# Supplementary Note: Contacts between a nanobody and a HicB-like antitoxin domain

## The covered surface

The surface considered here combines a helix, nearby strand segments and the loops around them. It belongs to a HicB-like antitoxin domain-containing protein from unclassified Candidatus Peregrinibacteria, and the binder facing it is a nanobody. Nothing here was measured: the structures are predicted, and each outcome reflects a model's computed judgement of the interface, not a laboratory assay.

Target sequence: METPTLIGRRLFVDFTLPYLLYIDKILMFKIFTMKTIQFTVYIEQDEDGMFVGSIPAVPSCHAEGKTQAGMMKNLEEVLELCLRNVNKKEVMRTKFIGIQNLELSNA

Starting nanobody sequence: QVQLVESGGGLVQVGGSLRLSCVVSGSFRRILIMGWYRQAPGKRREMVADILSNGNTEYAGSVKGRFTISRDNAKKTSYLQMNNVKPEDTGVYYCRLLSSADYWGQGTQVTVSS

Structure prediction before any mutation:
């Protein structure tokens, strides 16, 4: 039985090489999965307490609801219709990066 | 109070045409989807057609190419043009409006006779 006593690579490489080669073959196994299309939803609550959601990447795609969950359910239905007869590649040309605030002083 | 009033239902011969109308009245928020659903006796209510405020449409496969939904946003009215009707199109047709919530009309009977 061999005891690994070296911080170096020689003993570790000799003992682990078959597993590294096996792991490389697993990494070369390419798993193509159909992924769901994700859209960023911008959500506000208006002065009446109504939740209002919109999808900036999809023109005129917005919905409302008394609850956030209800609004999201309505928005999913609206989104399906918004995407009817459109080129999905053109809708997905942009990538969401983040949200930042700009402040203006009123003096 | 939101009200949806359907009209234009009735008896139509196989292969014929019929036009349904739905007028929306009352106090409501923005209209997102106007649609038509139908229910035959002993069956679930099913979607027939939906139209988004931008004009995009969706149809049930059984009516595609025969029925056309349209809307007039100024009149707050949706229309269902039913062409080449078949016996299986018989049922109660309900107008649907999606705003902040779902609203439904009382329904109008369409009967296709041979």
């Amino acid at each position: 039985m061999e005891t690994p006593t070296l911080i170096g690579r020689r003993l570790f490489v000799d003992f682990t090489l078959p597993y590294l080669l096996y792991i490389d073959k697993i990494l070369m196994f390419k798993i193509f999965t159909m992924k769901t299309i994700q859209f960023t939803v911008y959500i506000e609550q208006d002065e009446d307490g109504m939740f209002v959601g919109s999808i900036p990447a999809v023109p005129s795609c917005h919905a409302e609801g008394k609850t956030q969950a209800g609004m999201m359910k309505n928005l999913e239905e609206v989104l399906e219709l918004c995407l009817r007869n459109v080129n999905k590649k053109e809708v997905m040309r942009t990538k969401f990066i983040g949200i930042q605030n700009l402040e203006l002083s009123n003096a | 109070q939101v009200q949806l009033v359907e009209s234009g239902g009735g008896l139509v011969q196989v292969g014929g045409s019929l036009r349904l109308s739905c007028v929306v009245s009352g106090s409501f928020r923005r209209i997102l989807i106007m649609g038509w659903y139908r229910q035959a006796p002993g069956k679930r209510r099913e979607m027939v057609a939906d139209i988004l405020s931008n004009g995009n449409t969706e149809y049930a496969g059984s009516v595609k190419g025969r029925f056309t939904i349209s809307r007039d946003n100024a009149k707050k009215t949706s229309y269902l043009q039913m062409n080449n009707v078949k016996p299986e199109d018989t049922g109660v047709y309900y107008c649907r409006l999606l705003s902040s919530a779902d609203y439904w009309g009382q329904g109008t009977q369409v009967t296709v006779s041979s």

Residues are numbered sequentially along each chain, not by an antibody scheme.

The target offers acidic side chains at Asp46, Asp48 and Glu64, with Met50, His62 and Ala63 close by. Its helix contributes Asn74, Glu77, Val78, Leu81 and Cys82, then basic Arg84. In the starting model, binder CDR1 faces the acidic strand region and part of the helix, CDR2 lies over the later helix, and CDR3 reaches Asn74, Glu77 and the Met50/Glu64 area. Binder Arg96 forms a salt bridge with target Glu77. Some like charges also sit close together: binder Asp50 near target Glu77, and binder Glu58 near target Glu80.

Each mutant below is compared with the working design, which is at first the starting nanobody.

## Three loops across strand and helix

The first mutant is p.Arg29Lys/p.Arg30Leu/p.Ser100Met. Its predicted affinity falls, so the working design is unchanged. Before the changes, binder Arg29 forms salt bridges with target Asp46, Asp48 and Glu64, Arg30 hydrogen-bonds to His62, and Ser100 packs against Met50 and Glu64 while its backbone hydrogen-bonds to Asn74. The mutant has no reliably placed interface, so its new contacts cannot be read. Leucine cannot replace the hydrogen bond of Arg30, which may contribute, but the three effects are not separable.

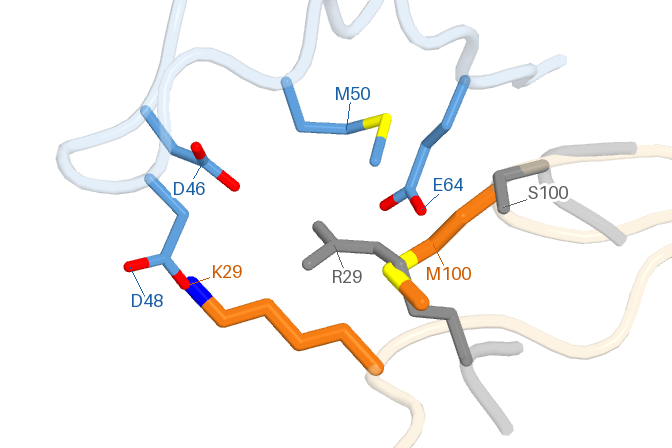
Close-up of p.Arg29Lys and p.Ser100Met near target Asp46, Asp48, Met50 and Glu64, with the old side chains gray, the new ones orange and the target's residues blue. Only one of the repeated predictions is pictured each time, with dashes for its possible hydrogen bonds; only those that persist from model to model count as bonds in the text.

Next comes p.Ile33Lys/p.Asn56Leu/p.Ser100Gly. This mutant is predicted to bind more weakly and is not carried forward. In the working design, Ile33 packs against target Glu77, Val78 and Leu81, and the Asn56 side chain hydrogen-bonds to the backbone of Leu81 and Cys82. The changes put a charge at a largely greasy contact, remove a polar group at 56 and strip the side chain from 100. Any of these could plausibly hurt, but the predicted pose is too uncertain to say which does.

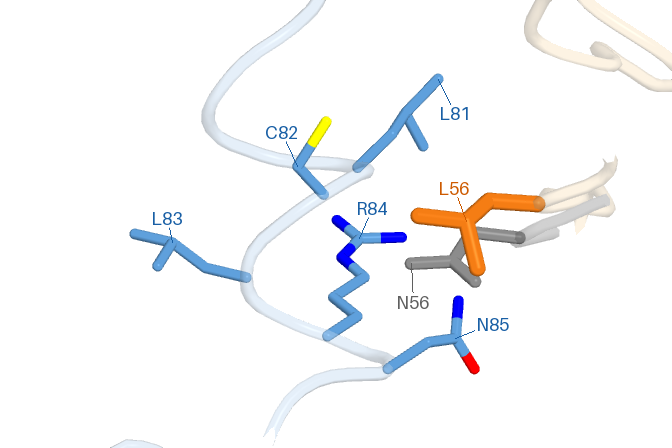
Close-up of p.Asn56Leu near target Leu81, Cys82, Leu83, Arg84 and Asn85.

The single change p.Leu52Phe is also expected to give a weaker binder, and Leu52 stays. This CDR2 leucine packs on target Leu81 and Cys82. Phenylalanine is hydrophobic too, so loss of greasy character is not the issue; its greater size may suit the site less well. The model gives no dependable arrangement in which to check this.

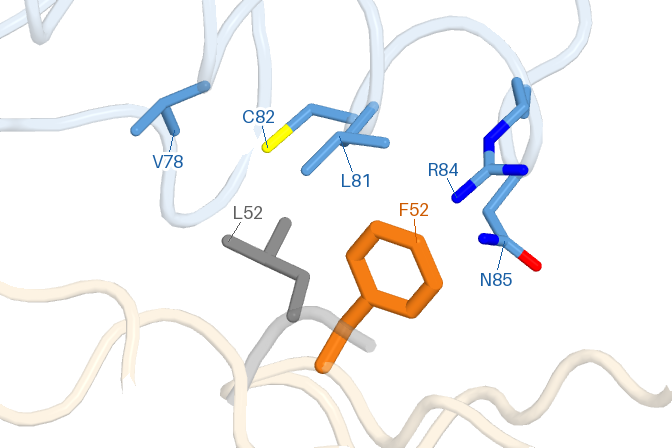
Close-up of p.Leu52Phe near target Val78, Leu81, Cys82, Arg84 and Asn85.

## Position 32 beside the strand

In the mutant p.Leu32Tyr, predicted affinity rises, and the change enters the working design. The CDR1 leucine packs on target Ala63 and Val78. Tyrosine instead packs on His62, Ala63 and Glu64 and hydrogen-bonds to Glu64. Elsewhere, binder Glu58 gains a salt bridge with target Arg84. A likely reason for the gain is that tyrosine combines an aromatic surface with a polar group, which suits this mixed patch better than a purely greasy side chain.

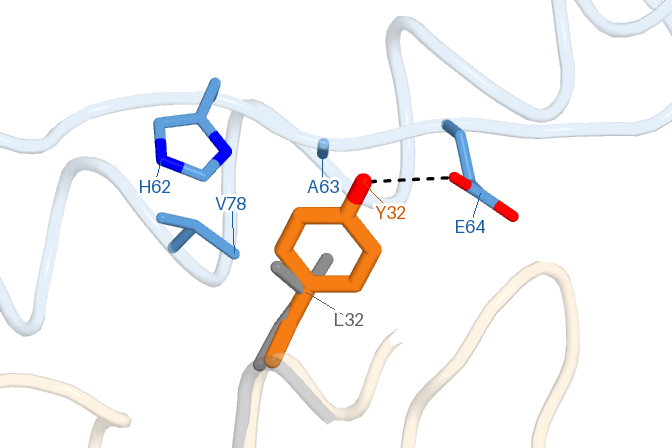
Close-up of p.Leu32Tyr near target His62, Ala63, Glu64 and Val78.

A further change at the same position, p.Tyr32Arg, is predicted to bind much more weakly, so Tyr32 remains. Arginine's positive charge might look suitable beside target Glu64, but it lacks the aromatic ring that packs there in the working design. That loss may matter more than the added charge. No trustworthy pose emerges to show where the arginine would go.

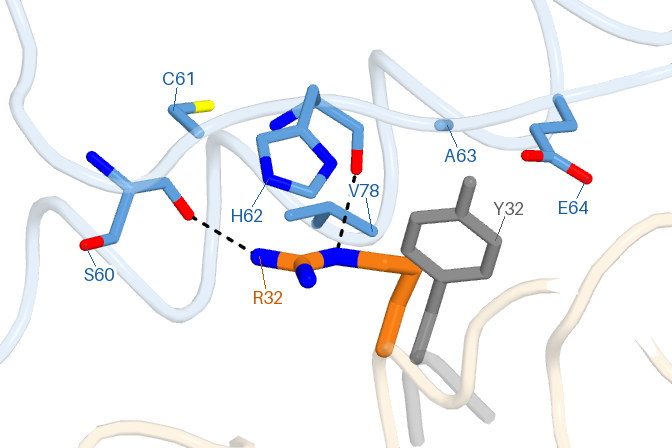
Close-up of p.Tyr32Arg near target Ser60, Cys61, His62, Ala63, Glu64 and Val78.

## CDR3 and its neighbouring loops

The mutant p.Ser100Arg brings a large fall in predicted affinity, and the working design keeps its serine. Ser100 packs on target Met50 and Glu64, and its backbone hydrogen-bonds to Asn74. Arginine could in principle attract the nearby acid, yet the docked arrangement becomes uncertain. Its much larger side chain may be difficult to accommodate where a small serine sits.

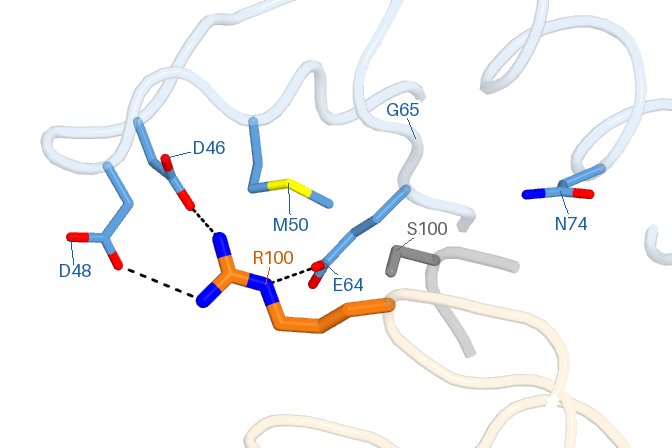
Close-up of p.Ser100Arg near target Asp46, Asp48, Met50, Glu64, Gly65 and Asn74.

With p.Tyr32Leu/p.Ile33Pro, the nanobody is expected to be a far weaker binder, and neither change is kept. The first gives up the tyrosine's packing on His62, Ala63 and Glu64 and its hydrogen bond to Glu64. The second replaces the isoleucine that packs on Glu77, Val78 and Leu81 with proline, whose ring restricts the backbone. Both are reasonable suspects, but the pair is tested together and leaves no clear pose.

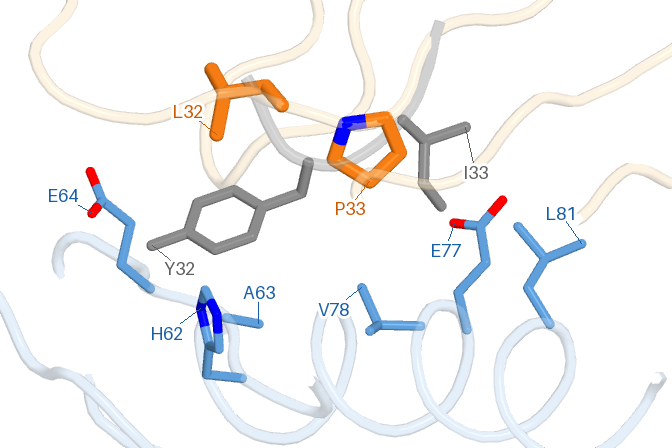
Close-up of p.Tyr32Leu/p.Ile33Pro, laid onto the earlier design's pose, near target His62, Ala63, Glu64, Glu77, Val78 and Leu81.

The mutant p.Leu52Ile/p.Asn54Leu/p.Leu98Phe is likewise predicted to bind much more weakly, leaving the working design as it was. Leu52 covers target Leu81 and Cys82, Leu98 packs on Asn74, and Asn54 makes only marginal contact with Ser60. Isoleucine and phenylalanine keep their positions hydrophobic but alter the shape, which may disturb the packing. With no firm interface to inspect, the loss cannot be assigned to one position.

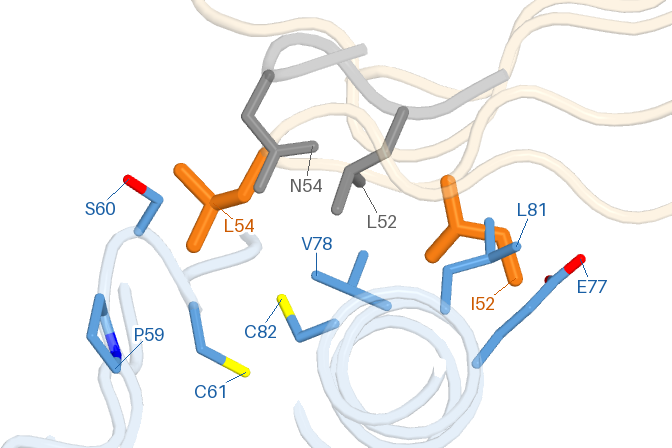
Close-up of p.Leu52Ile and p.Asn54Leu, laid onto the earlier design's pose, near target Pro59, Ser60, Cys61, Glu77, Val78, Leu81 and Cys82.

Another triple change, p.Tyr32Leu/p.Glu58Leu/p.Leu98Ile, sharply lowers predicted affinity and is set aside. It removes the tyrosine's contacts with the strand, and leucine at 58 cannot maintain the salt bridge between binder Glu58 and target Arg84. Leu98, which packs on Asn74, also changes shape. Lost polar and charged contacts offer a plausible explanation, though the mutant's own interface is unresolved.

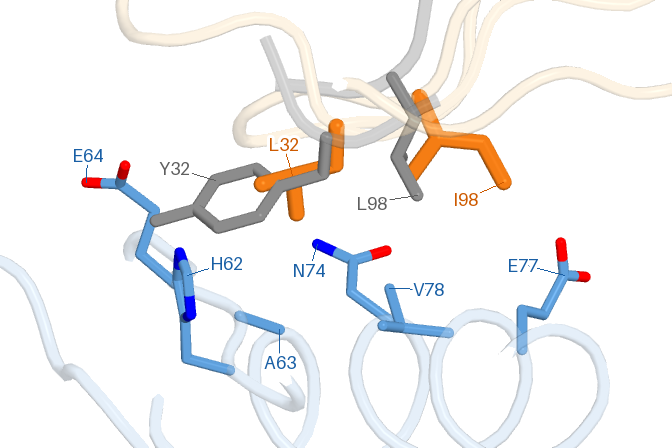
Close-up of p.Tyr32Leu and p.Leu98Ile near target His62, Ala63, Glu64, Asn74, Glu77 and Val78.

## CDR2 at the end of the helix

For p.Thr57Ala/p.Glu58Gly, the prediction is tighter binding, and both changes join the working design. Thr57 touches target Leu81 and Arg84 only lightly, and Ala57 has similarly light contact with Arg84 and Asn85. Gly58 gives up the salt bridge of Glu58 with Arg84. In its place, binder Asp50 pairs with Arg84 and is no longer listed as a like-charge neighbour of Glu77, while Asn54 packs on Ser60. Removing one acid may free Arg84 to pair with another, but the separate contributions of the two changes are unknown.

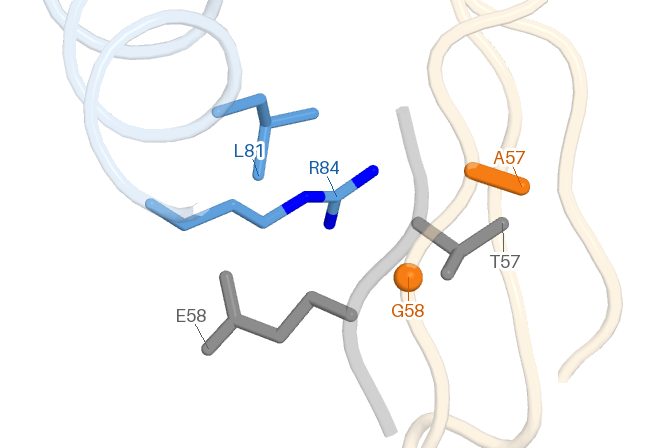
Close-up of p.Thr57Ala/p.Glu58Gly near target Leu81 and Arg84.

## The loops and their flanks

The change p.Phe28Val raises predicted affinity and is carried forward. Neither the phenylalanine nor the valine makes a steady contact with the target, and no other contact is reported to shift. The interface therefore does not explain the gain.

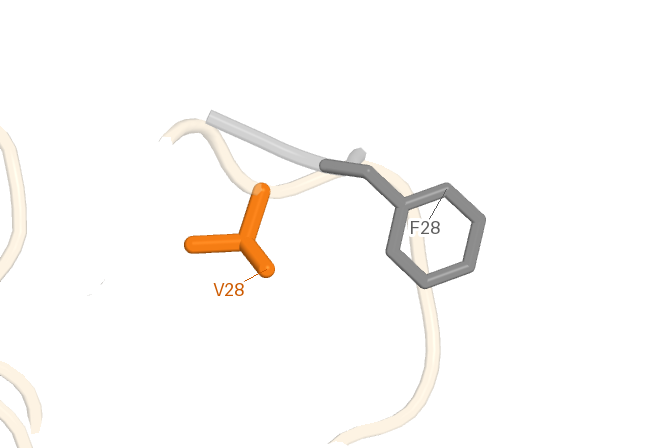
Close-up of p.Phe28Val, with no target residue close enough to be drawn.

The mutant p.Ile33Phe/p.Asn56Leu/p.Ser100Tyr is predicted to bind more weakly, so its changes are dropped. Here the new contacts are visible. Phe33 still packs on target Glu77, Val78 and Leu81, and Tyr100 keeps the contacts of Ser100, including the backbone hydrogen bond to Asn74, while adding Lys66. At 56, however, asparagine's hydrogen bonds to Arg84 and Asn85 give way to leucine packing on Cys82. That lost polarity is a plausible cause, although the larger residues at 33 and 100 cannot be excluded.

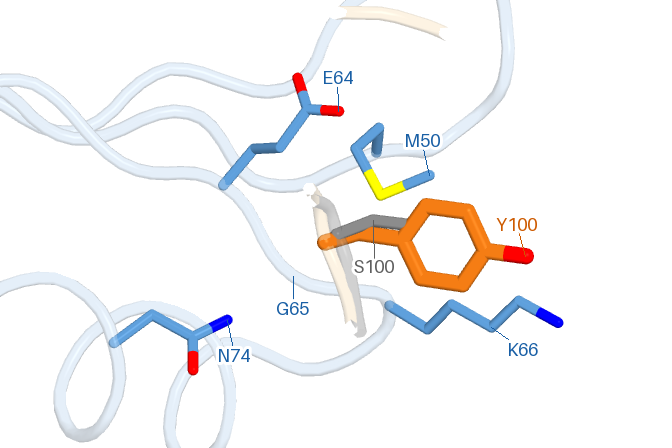
Close-up of p.Ser100Tyr near target Met50, Glu64, Gly65, Lys66 and Asn74.

In p.Ser53Asp/p.Ala101Gly/p.Asp102Glu, predicted affinity rises, and all three changes are retained. None of these positions has a steady target contact before or after. Nearby, Asn54 gains a hydrogen bond to target Ser60, while Asn56 loses one to Arg84. This exchange does not clearly account for the improvement, nor does it show which change matters.

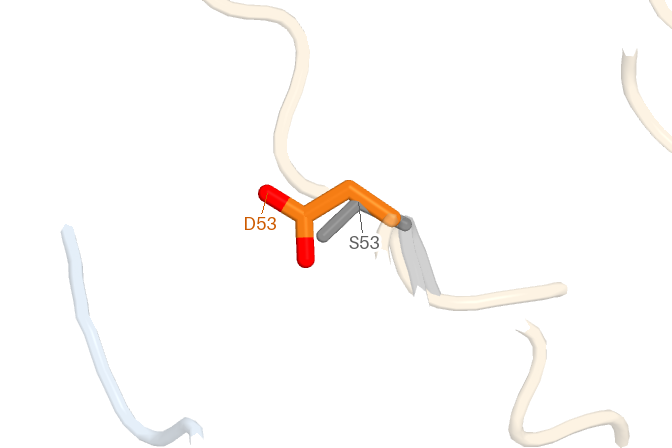
Close-up of p.Ser53Asp, with no target residue close enough to be drawn.

## CDR1 and the acidic patch

The single change p.Arg29His is expected to make a weaker binder, and Arg29 remains. Histidine still packs on target Met50 and Glu64 and hydrogen-bonds to Glu64, and neighbouring Arg30 gains a hydrogen bond to His62. What disappears is the set of salt bridges to Asp46, Asp48 and Glu64. Histidine is shorter and usually carries less positive charge than arginine, so it probably answers this acidic patch less fully.

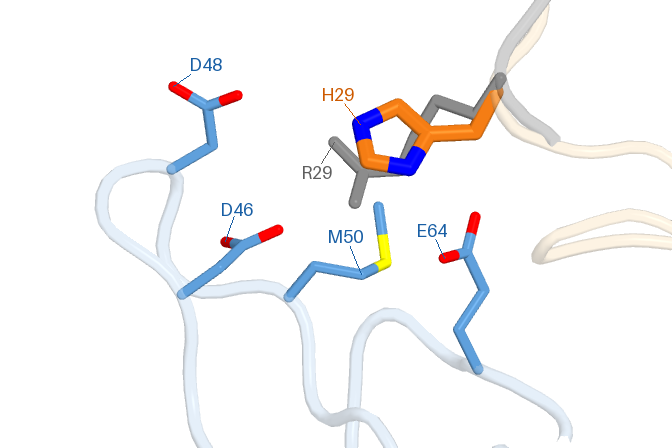
Close-up of p.Arg29His near target Asp46, Asp48, Met50 and Glu64.

The mutant p.Tyr32Leu/p.Gly58Leu is predicted to bind far more weakly and is not adopted. Leu32 packs on target Ala63 and Val78, without tyrosine's contacts with His62 and Glu64. Leu58 gains packing on Leu81 and Arg84, but the salt bridge between Asp50 and Arg84 disappears, as do the Asn54 hydrogen bond to Ser60 and Arg29's packing on Glu64. The added greasy contact apparently does not compensate for these polar losses, whose origin is shared between two changes.

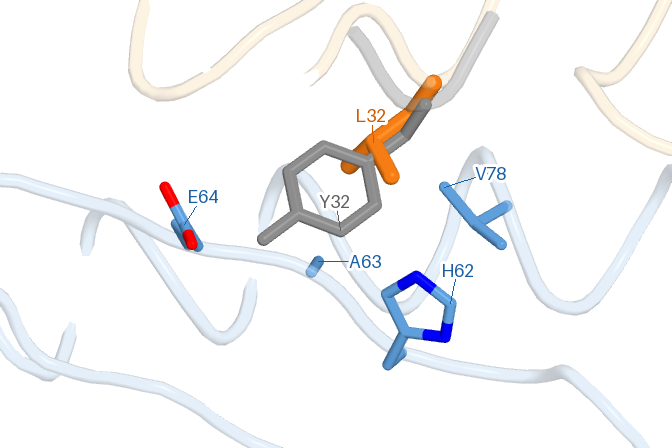
Close-up of p.Tyr32Leu near target His62, Ala63, Glu64 and Val78.

With p.Arg29Pro/p.Asn54His, predicted affinity drops sharply, and the working design stands. Proline has no charge with which to form Arg29's salt bridges to Asp46, Asp48 and Glu64. The second change replaces the asparagine that packs on and hydrogen-bonds to Ser60. Loss of the arginine's charge is a likely contributor, but the pose is unclear and the changes are not tested apart.

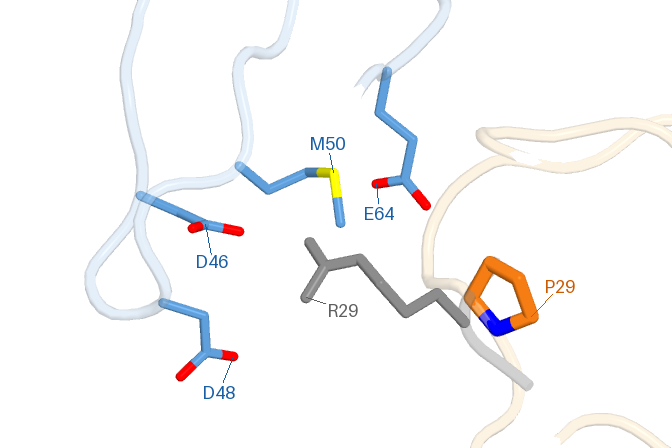
Close-up of p.Arg29Pro near target Asp46, Asp48, Met50 and Glu64.

## The final interface and its lessons

The best design overall is the one reached with p.Ser53Asp/p.Ala101Gly/p.Asp102Glu. It also carries p.Phe28Val, p.Leu32Tyr, p.Thr57Ala and p.Glu58Gly, and its predicted affinity is far above that of the starting nanobody.

Final nanobody sequence: QVQLVESGGGLVQVGGSLRLSCVVSGSVRRIYIMGWYRQAPGKRREMVADILDNGNAGYAGSVKGRFTISRDNAKKTSYLQMNNVKPEDTGVYYCRLLSSGEYWGQGTQVTVSS

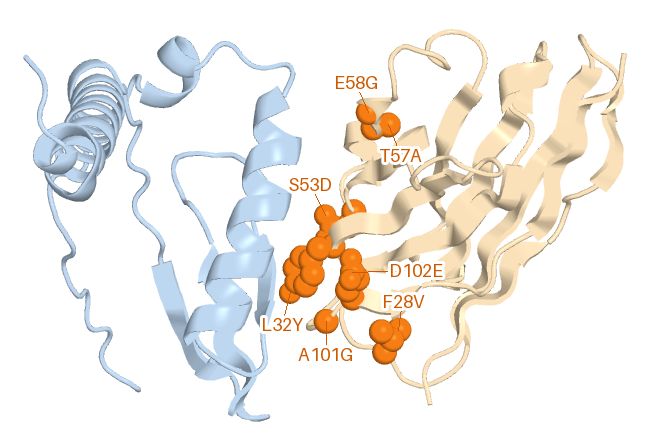
The whole final complex, with the target pale blue, the binder pale orange and the side chains that differ from the start shown as orange spheres.

For this target, the predictions favor a positively charged, long side chain at binder position 29, facing Asp46, Asp48 and Glu64. Arginine serves best among the residues tried; histidine alone is weaker, while lysine and proline fail only in combinations. At 32, the clearest preference is for tyrosine, which joins aromatic packing to a hydrogen bond with Glu64. Leucine and arginine are both poorer there.

Against the helix, the models favor hydrophobic residues of suitable shape: Ile33 over Glu77, Val78 and Leu81, Leu52 over Leu81 and Cys82, and Leu98 on Asn74. Only phenylalanine at 52 is tested alone, so the evidence at 33 and 98 is less direct. Arg96 pairs with Glu77 and Asp50 with Arg84, though neither residue is ever varied.

Polar asparagine looks suitable at 54, beside Ser60, and at 56, near the helix end, but every substitution at these positions comes with others. At 58, glycine appears in an improved pair, while leucine appears only in much weaker combinations. A small serine is favored at 100, where arginine alone is strongly unfavorable.

The main things to avoid are losing the positive charge at 29, giving up tyrosine at 32, and assuming that more bulk or more greasy contact must help. The gains at 28 and in the 53/101/102 combination add a caution: residues without steady target contact can still alter the prediction, for reasons the contacts do not reveal.